# A nanobody against an SRP54-type GTP-binding domain protein

The nanobody covers a patch of largely hydrophobic strands, bordered by charged loops and a helix that presents a lysine and a tyrosine. This surface belongs to the target, an SRP54-type GTP-binding domain-containing protein from Pasteurellaceae.

Target sequence: MNKQIIVLFGSSGRGKTTTLKKLIEELKTKSEFLFMGYVDEYNDSRVDVIALFKHQESDTIIGISTAGDIQSIIKKRIGSILIEKYKCKIIFTASRTKGKTCYELDSLAEKHNYSLNWIEKLYRTYDPIKNLIGVKNNSHLDNITKIEVKYLLDYLSNYTLK

Starting nanobody: EVQLVESGGGLVQPGGSLRLSCAASGFTFDKSPMSWVRQAPGKGLEWVATIWESGKNIDYVDSVKGRFTISRDNAKKSLYLQMNSLRAEDTAVYYCAAFDPSSSNSDSPKVYRGQGTLVTVSS

Co-folded model of the target and the binder:
């Protein structure tokens, strides 16, 4: 099994944290995965968390960091904690589309021999009543999140744990 | 050799209490997150609670919040689970589990699990 970092990327405020938090909650419901808790340093208000799971069949440690919009967050959460301390083989994280977070993820993946897999955050808004583009529709965004979580679960099963 | 030995299980009526213990040896206990997991008859493993090495970060599965209390004594290398207001659905074999990130060479940190102690909640 190859080491992988799966990056949910997009602009700030696109719901990356929400999608990754829902992924964590779905994994808690599946008997194939043992939830191991939230890492000490990031349990402040449950706004952004780092979760650890063990895949029972393969003994693979999976780390999920819900924040990744700043380079120093990537260095610490992905580099120091998930890679170096907990030696996760499979890592989910967020990132911006461009810039320092992307370069940091590229650097970590090269240094530690990870495959880096980029998945674009789905985000669409439209208010047909006001005929405005960019106005949030929370029901629509929630449906997108459900689809994305199912996709990430399938990705984990079919492309990372095999 | 790593050993995790659970004790304190037994038969108890609904509404009752039990205290589980786990004696640990053979690894760096004070640097290891510790968990209780359980397996009900015919079911898969369910995570119950985790306490991290500092003792400051504690998480529970929703179904046991307010009823169960996880604790550790690093000097005694022991993990505990106080279970109050027990329900029939808490019937399971309870396992102590440890995540020892310092035990691996480069690629495979160890997750250890004991042999379990049976808790039966029945009238």
């Amino acid at each position: 099994m190859n080491k992988q970092i799966i990056v949910l990327f997009g602009s700030s405020g696109r719901g990356k944290t929400t999608t990754l938090k829902k992924l964590i909650e779905e994994l808690k419901t599946k008997s194939e995965f043992l939830f191991m808790g939230y890492v000490d340093e990031y349990n402040d208000s449950r706004v952004d968390v780092i979760a650890l799971f063990k895949h029972q069949e393969s003994d693979t440690i999976i780390g999920i960091s819900t924040a990744g919009d700043i380079q120093s967050i990537i260095k610490k959460r992905i580099g120091s904690i998930l890679i170096e301390k907990y030696k996760c083989k499979i890592i989910f994280t967020a990132s911006r589309t461009k810039g320092k977070t992307c370069y940091e993820l590229d650097s970590l993946a090269e240094k530690h021999n990870y495959s880096l897999n980029w998945i674009e955050k789905l985000y669409r808004t439209y208010d047909p009543i006001k005929n405005l583009i960019g106005v949030k529709n929370n029901s629509h965004l929630d449906n997108i999140t459900k689809i994305e979580v199912k996709y990430l679960l399938d990705y984990l099963s079919n492309y990372t744990l095999k | 050799e790593v050993q995790l030995v659970e004790s304190g299980g037994g038969l108890v009526q609904p509404g009752g209490s039990l205290r589980l213990s786990c004696a640990a040896s053979g690894f760096t206990f004070d640097k290891s997150p510790m968990s209780w997991v359980r397996q009900a008859p015919g079911k898969g493993l369910e995570w119950v609670a985790t306490i991290w090495e500092s003792g400051k970060n504690i998480d529970y599965v929703d179904s046991v919040k307010g009823r169960f209390t996880i604790s550790r004594d690093n000097a005694k290398k022991s993990l505990y689970l106080q279970m109050n207001s027990l329900r029939a659905e808490d019937t399971a074999v309870y396992y102590c589990a440890a995540f020892d990130p310092s035990s691996s060479n480069s690629d495979s940190p160890k997750v250890y699990r004991g042999q379990g102690t049976l808790v039966t909640v029945s009238s």

Every structure and outcome here is computed, with nothing measured in a lab. Numbering runs sequentially along each chain, without an antibody scheme. Each variant is compared with its parent, the best design so far.

## 1. T50L and V111E

What happens with T50L in CDR2 and V111E in CDR3?

Predicted binding is much weaker. In the parent, Thr50 hydrogen-bonds to the target's Met36 backbone, and Val111 rests against target Met36 and Lys54. The variant has no reliable pose, but leucine cannot keep that hydrogen bond and glutamate brings charge to a greasy patch, so either could be responsible.

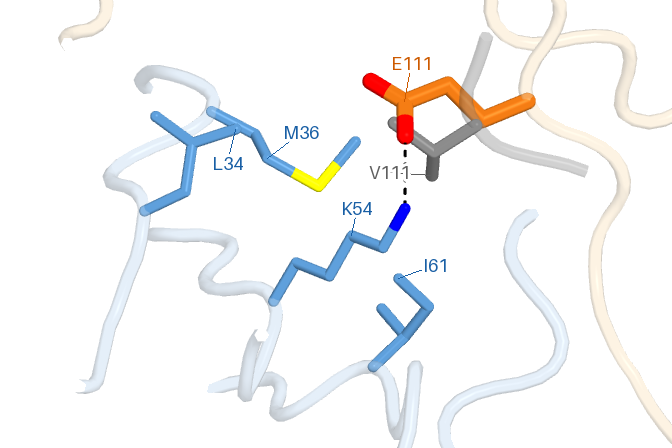
V111E beside target Met36, Lys54 and Ile61, with the old side chain gray, the new one orange and target residues blue. Each close-up shows one of several predicted models, with close polar atoms joined by dashes; only those that persist from model to model count as bonds in the text.

## 2. E53L and S54D

How do the CDR2 substitutions E53L and S54D fare?

They are predicted to impair binding severely, leaving the nanobody's placement uncertain. The parent's Glu53 forms a salt bridge with target Lys85, and its Ser54 hydrogen-bonds to target Asp40. An aspartate replacing that serine would plausibly repel Asp40.

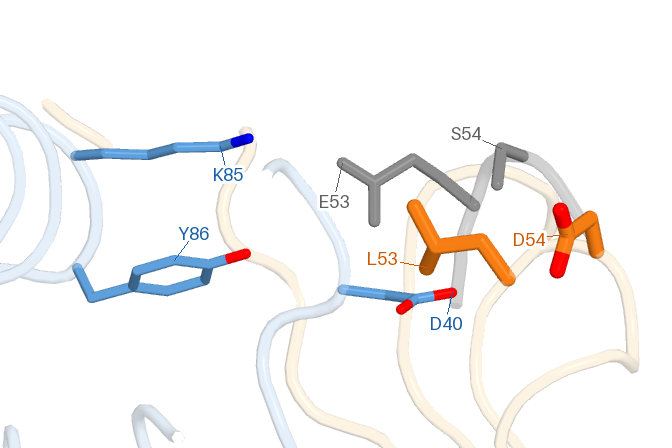
E53L and S54D near target Asp40, Lys85 and Tyr86.

## 3. I58Q and F99I

What follows from I58Q in CDR2 with F99I in CDR3?

The modelled interface deteriorates, and no dependable pose emerges. The parent's Ile58 only grazes target Arg46, whereas Phe99 sits among target Met36, Leu52, Ile61 and Tyr86. Isoleucine, branched near the backbone, may fit this hydrophobic cluster poorly, though the glutamine could also contribute.

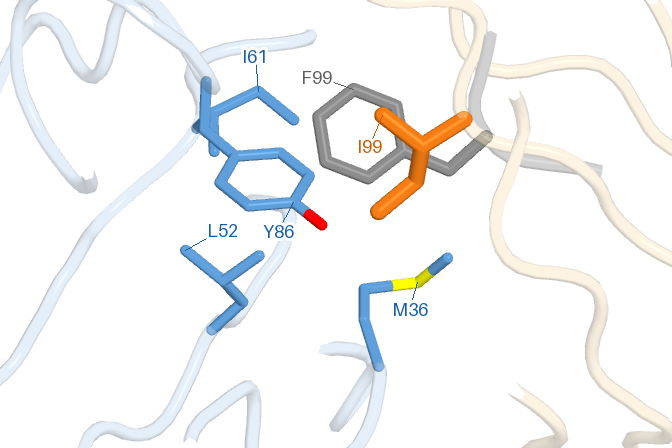
F99I among target Met36, Leu52, Ile61 and Tyr86.

## 4. E53L and P109A

What if E53L is paired with P109A in CDR3?

Predicted affinity is about the same. Leu53 gives up the bridge to target Lys85 but also removes a negative charge near target Asp40, which may compensate. Ala109 only brushes target Lys87, where proline packed. Tolerance of E53L here casts suspicion on S54D in variant 2.

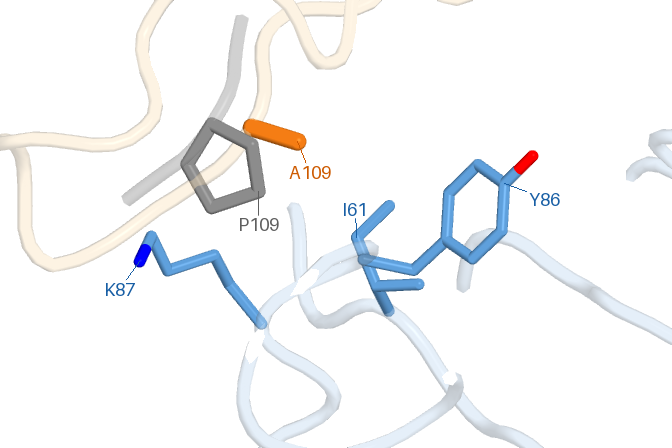
P109A beside target Ile61, Tyr86 and Lys87.

## 5. F99W and S104T

How does the design respond to F99W and S104T in CDR3?

Predicted binding is essentially unchanged, so the parent stays. Trp99 meets the same target cluster as phenylalanine, suggesting that a larger ring fits but adds little. The binder's Ser104 scarcely reaches target Lys87, and threonine finds no lasting partner.

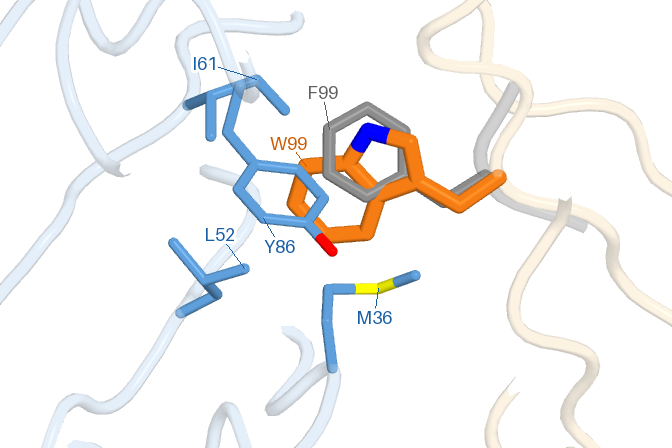
F99W among target Met36, Leu52, Ile61 and Tyr86.

## 6. D59W and P109E

What do D59W in CDR2 and P109E in CDR3 do?

The pair is computed to be highly unfavorable, with no trustworthy pose. The parent's Asp59 lies against target Tyr38 and forms a salt bridge with Arg46, which tryptophan cannot do. Losing Pro109's packing on target Lys87 may matter too, although variant 4 tolerates that.

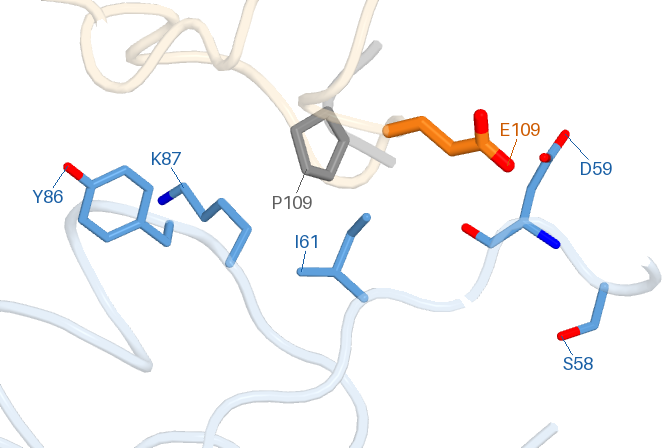
P109E near target Asp59, Ile61, Tyr86 and Lys87.

## 7. T50I and N57D

Do T50I and N57D in CDR2 help or hurt?

Predicted affinity is far lower, and the pose is unresolved. The parent's Asn57 hydrogen-bonds to target Asp40 and the Tyr38 backbone, so aspartate there would likely face a like charge. Isoleucine removes the binder's Thr50 hydroxyl, as leucine does in variant 1. Neither effect is isolated.

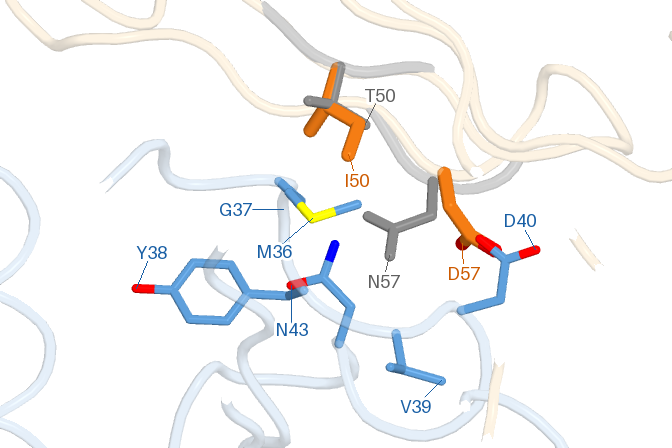
N57D and T50I laid onto the parent's pose, near target Met36, Tyr38 and Asp40.

## 8. S106D and P109Y

What comes of S106D and P109Y in CDR3?

The modelled interface deteriorates sharply, with no settled arrangement. In the parent, Ser106 skims target Lys87 and Pro109 packs against it. Tyrosine might crowd this spot, or aspartate might reshape the loop, but the contacts do not decide.

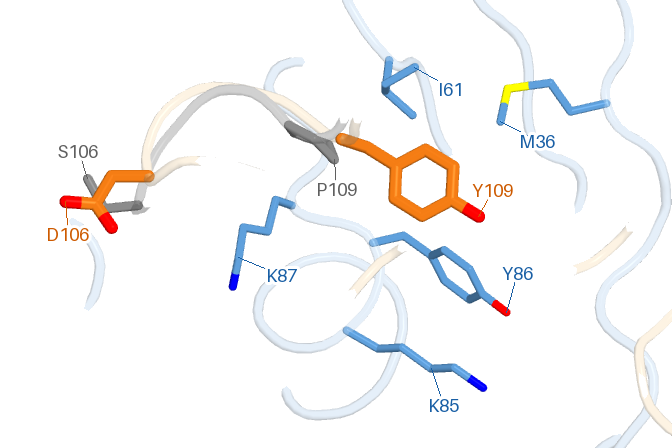
P109Y and S106D near target Lys85, Tyr86 and Lys87.

## 9. N57S and F99L

How do N57S in CDR2 and F99L in CDR3 fare?

They are predicted to improve binding, and this variant becomes the parent. Ser57 still touches target Asp40 but lacks asparagine's hydrogen bonds, while Leu99 keeps only Tyr86 from the target cluster. These losses do not explain a gain. Small shifts elsewhere might: the binder's Pro109 now packs on Tyr86, and its Glu53 no longer sits close to Asp40.

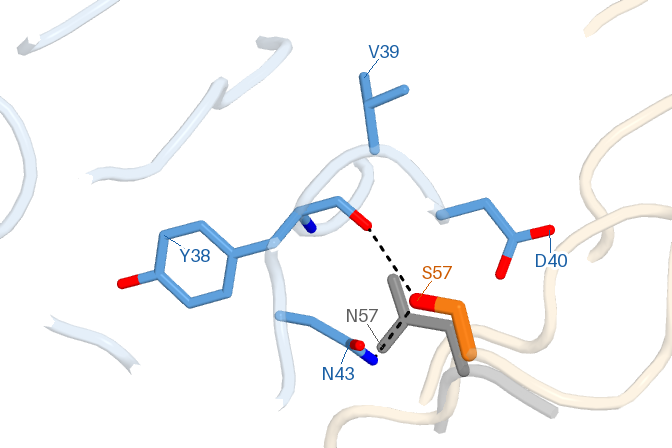
N57S beside target Tyr38, Asp40 and Asn43.

## 10. K56H and I58Q

What is the effect of K56H and I58Q in CDR2?

Predicted binding is much weaker, and the nanobody cannot be placed reliably. Its Lys56 has no regular target partner and Ile58 hardly meets target Arg46, so direct contacts offer little explanation. I58Q also appears in variant 3, a reason not to blame that result on F99I alone.

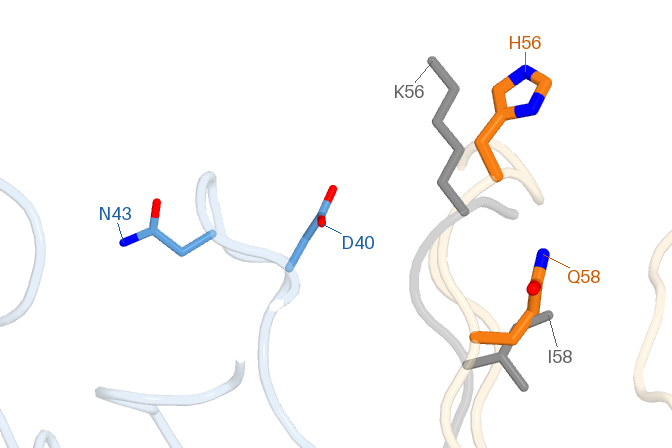
I58Q and K56H near target Asp40 and Asn43.

## 11. S35W and P109W

What happens with S35W in CDR1 and P109W in CDR3?

The combination is computed to be unfavorable. Trp35 packs on target Met36, which serine only grazes. Trp109 keeps proline's contacts with target Tyr86 and Lys87 and adds a hydrogen bond to the Lys85 backbone. However, the binder's Trp52 loses target Asp40 and its Pro101 loses Tyr86, so the added bulk may displace existing packing.

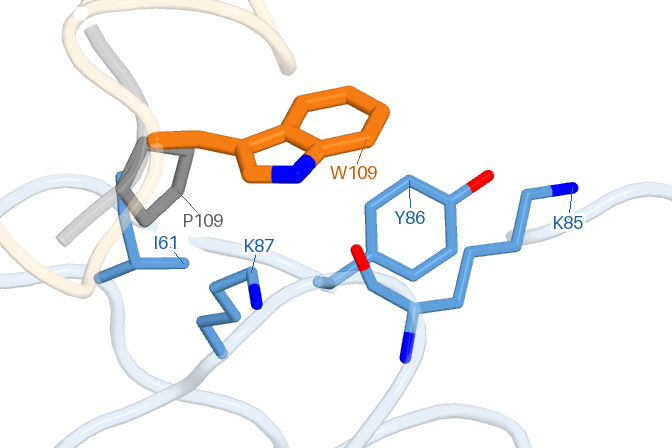
P109W beside target Lys85, Tyr86 and Lys87.

## 12. I58T and P109A

What does I58T in CDR2 bring alongside P109A in CDR3?

Predicted affinity is higher, and both substitutions carry forward. Ala109 trades proline's packing for a backbone-to-backbone hydrogen bond with target Lys87, plausibly because alanine has the amide hydrogen that proline lacks. Thr58 makes no consistent contact.

Elsewhere, the binder's Trp47 gains target Met36 and Gly37, and its Glu53 hydrogen-bonds to Tyr86, although its Asp59 loses the Arg46 bridge. P109A belongs to a neutral pair in variant 4, so context or I58T may matter.

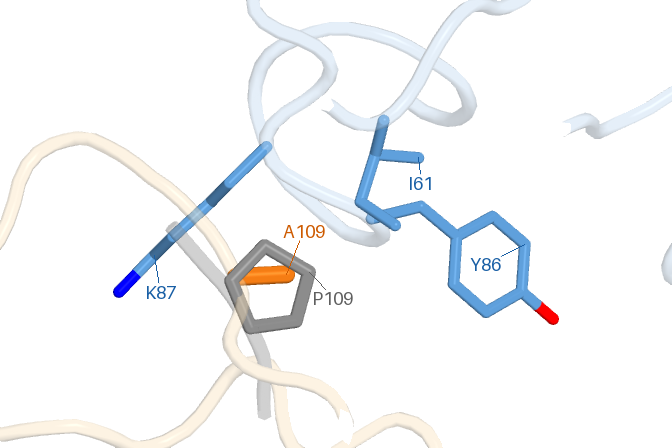
P109A with target Ile61, Tyr86 and Lys87.

## 13. E53Q and P101W

Where do E53Q in CDR2 and P101W in CDR3 lead?

They are predicted to impair binding greatly, and no credible pose results. Glutamine cannot keep Glu53's salt bridge with target Lys85, though variant 4 tolerates its loss. The likelier cause is replacing Pro101, whose rigid ring may position its backbone for a hydrogen bond to target Lys87.

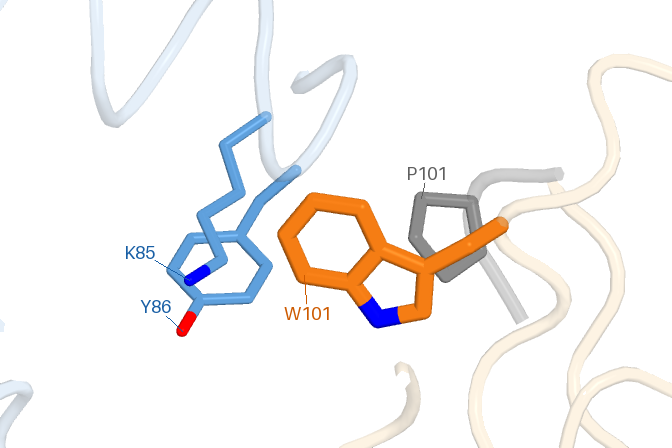
P101W laid onto the parent's pose, near target Lys85 and Tyr86.

## 14. S57N and A109P

What if S57N and A109P restore the starting residues?

The modelled interface deteriorates markedly. Asn57 merely brushes target Asp40 and Glu41, without regaining its hydrogen bonds. Pro109 packs on target Ile61, Tyr86 and Lys87 but loses alanine's backbone bond. This parent apparently depends on Ser57, Ala109 or both.

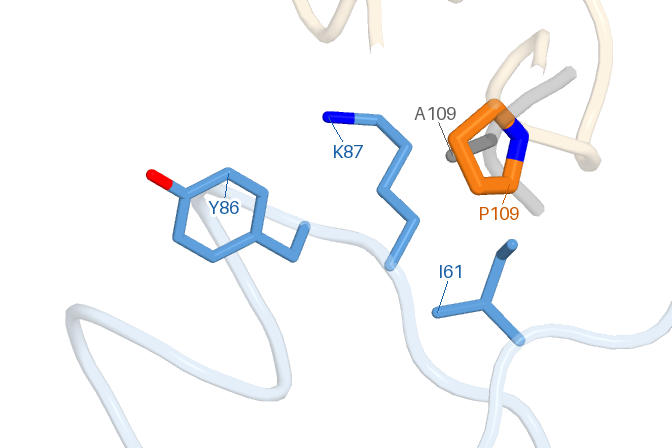
A109P beside target Ile61, Tyr86 and Lys87.

## 15. E53L and S108E

How does E53L in CDR2 fare with S108E in CDR3?

The pair is computed to be favorable and is kept. Where serine barely reaches target Lys87 and Lys89, Glu108 packs against Lys89 and forms a salt bridge. Leu53 gives up glutamate's bonds to target Lys85 and Tyr86, while the binder's Ser35 and Thr50 gain hydrogen bonds to the target's Phe35 backbone. The new charge pair is a plausible cause, though it is not tested alone.

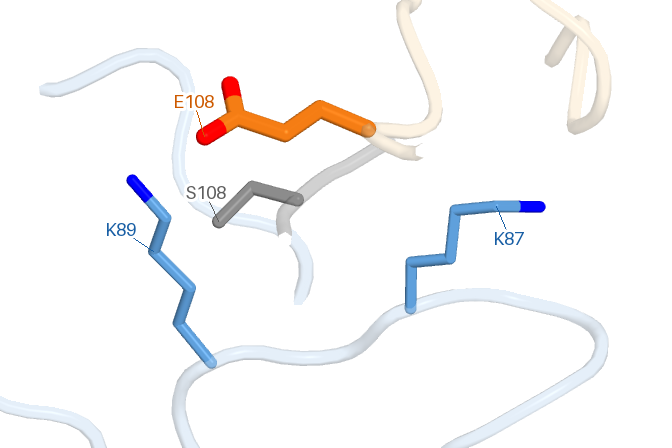
S108E beside target Lys87 and Lys89.

## What the target wants

The best design is variant 15, carrying E53L, N57S, I58T, F99L, S108E and P109A. Its interface is confidently modelled, and its predicted binding is much stronger than the starting nanobody's.

Final sequence: EVQLVESGGGLVQPGGSLRLSCAASGFTFDKSPMSWVRQAPGKGLEWVATIWLSGKSTDYVDSVKGRFTISRDNAKKSLYLQMNSLRAEDTAVYYCAALDPSSSNSDEAKVYRGQGTLVTVSS

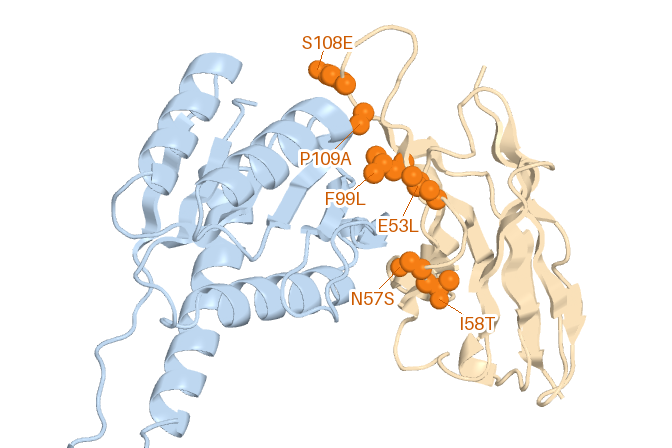
The final complex, with the target pale blue, the binder pale orange and side chains that differ from the start as orange spheres.

The predictions favor a hydrophobic center. The binder's framework Val37 and Trp47 cover target Leu34 and Phe35, and its Trp52 spans Gly37 to Asp40 and Tyr86. In the final model, binder Leu99 reaches target Met36, Leu52, Ile61 and Tyr86, with Val111 alongside on Met36 and Lys54.

Around this center, they favor small hydroxyl side chains at binder positions 35 and 50, which bond to the target's backbone, and serine at 57. Acids at 59 and 108 pair with target Arg46 and Lys89, the first bridge being present again in the final model. Proline at 101 and alanine at 109 appear to suit the surface around target Tyr86 and Lys87.

The predictions disfavor variants with an acid at binder position 54 or 57 facing target Asp40, glutamate at 111, glutamine at 58, or large aromatics at 35, 59, 101 or 109. Because every substitution comes in a pair, each single-position preference remains an inference.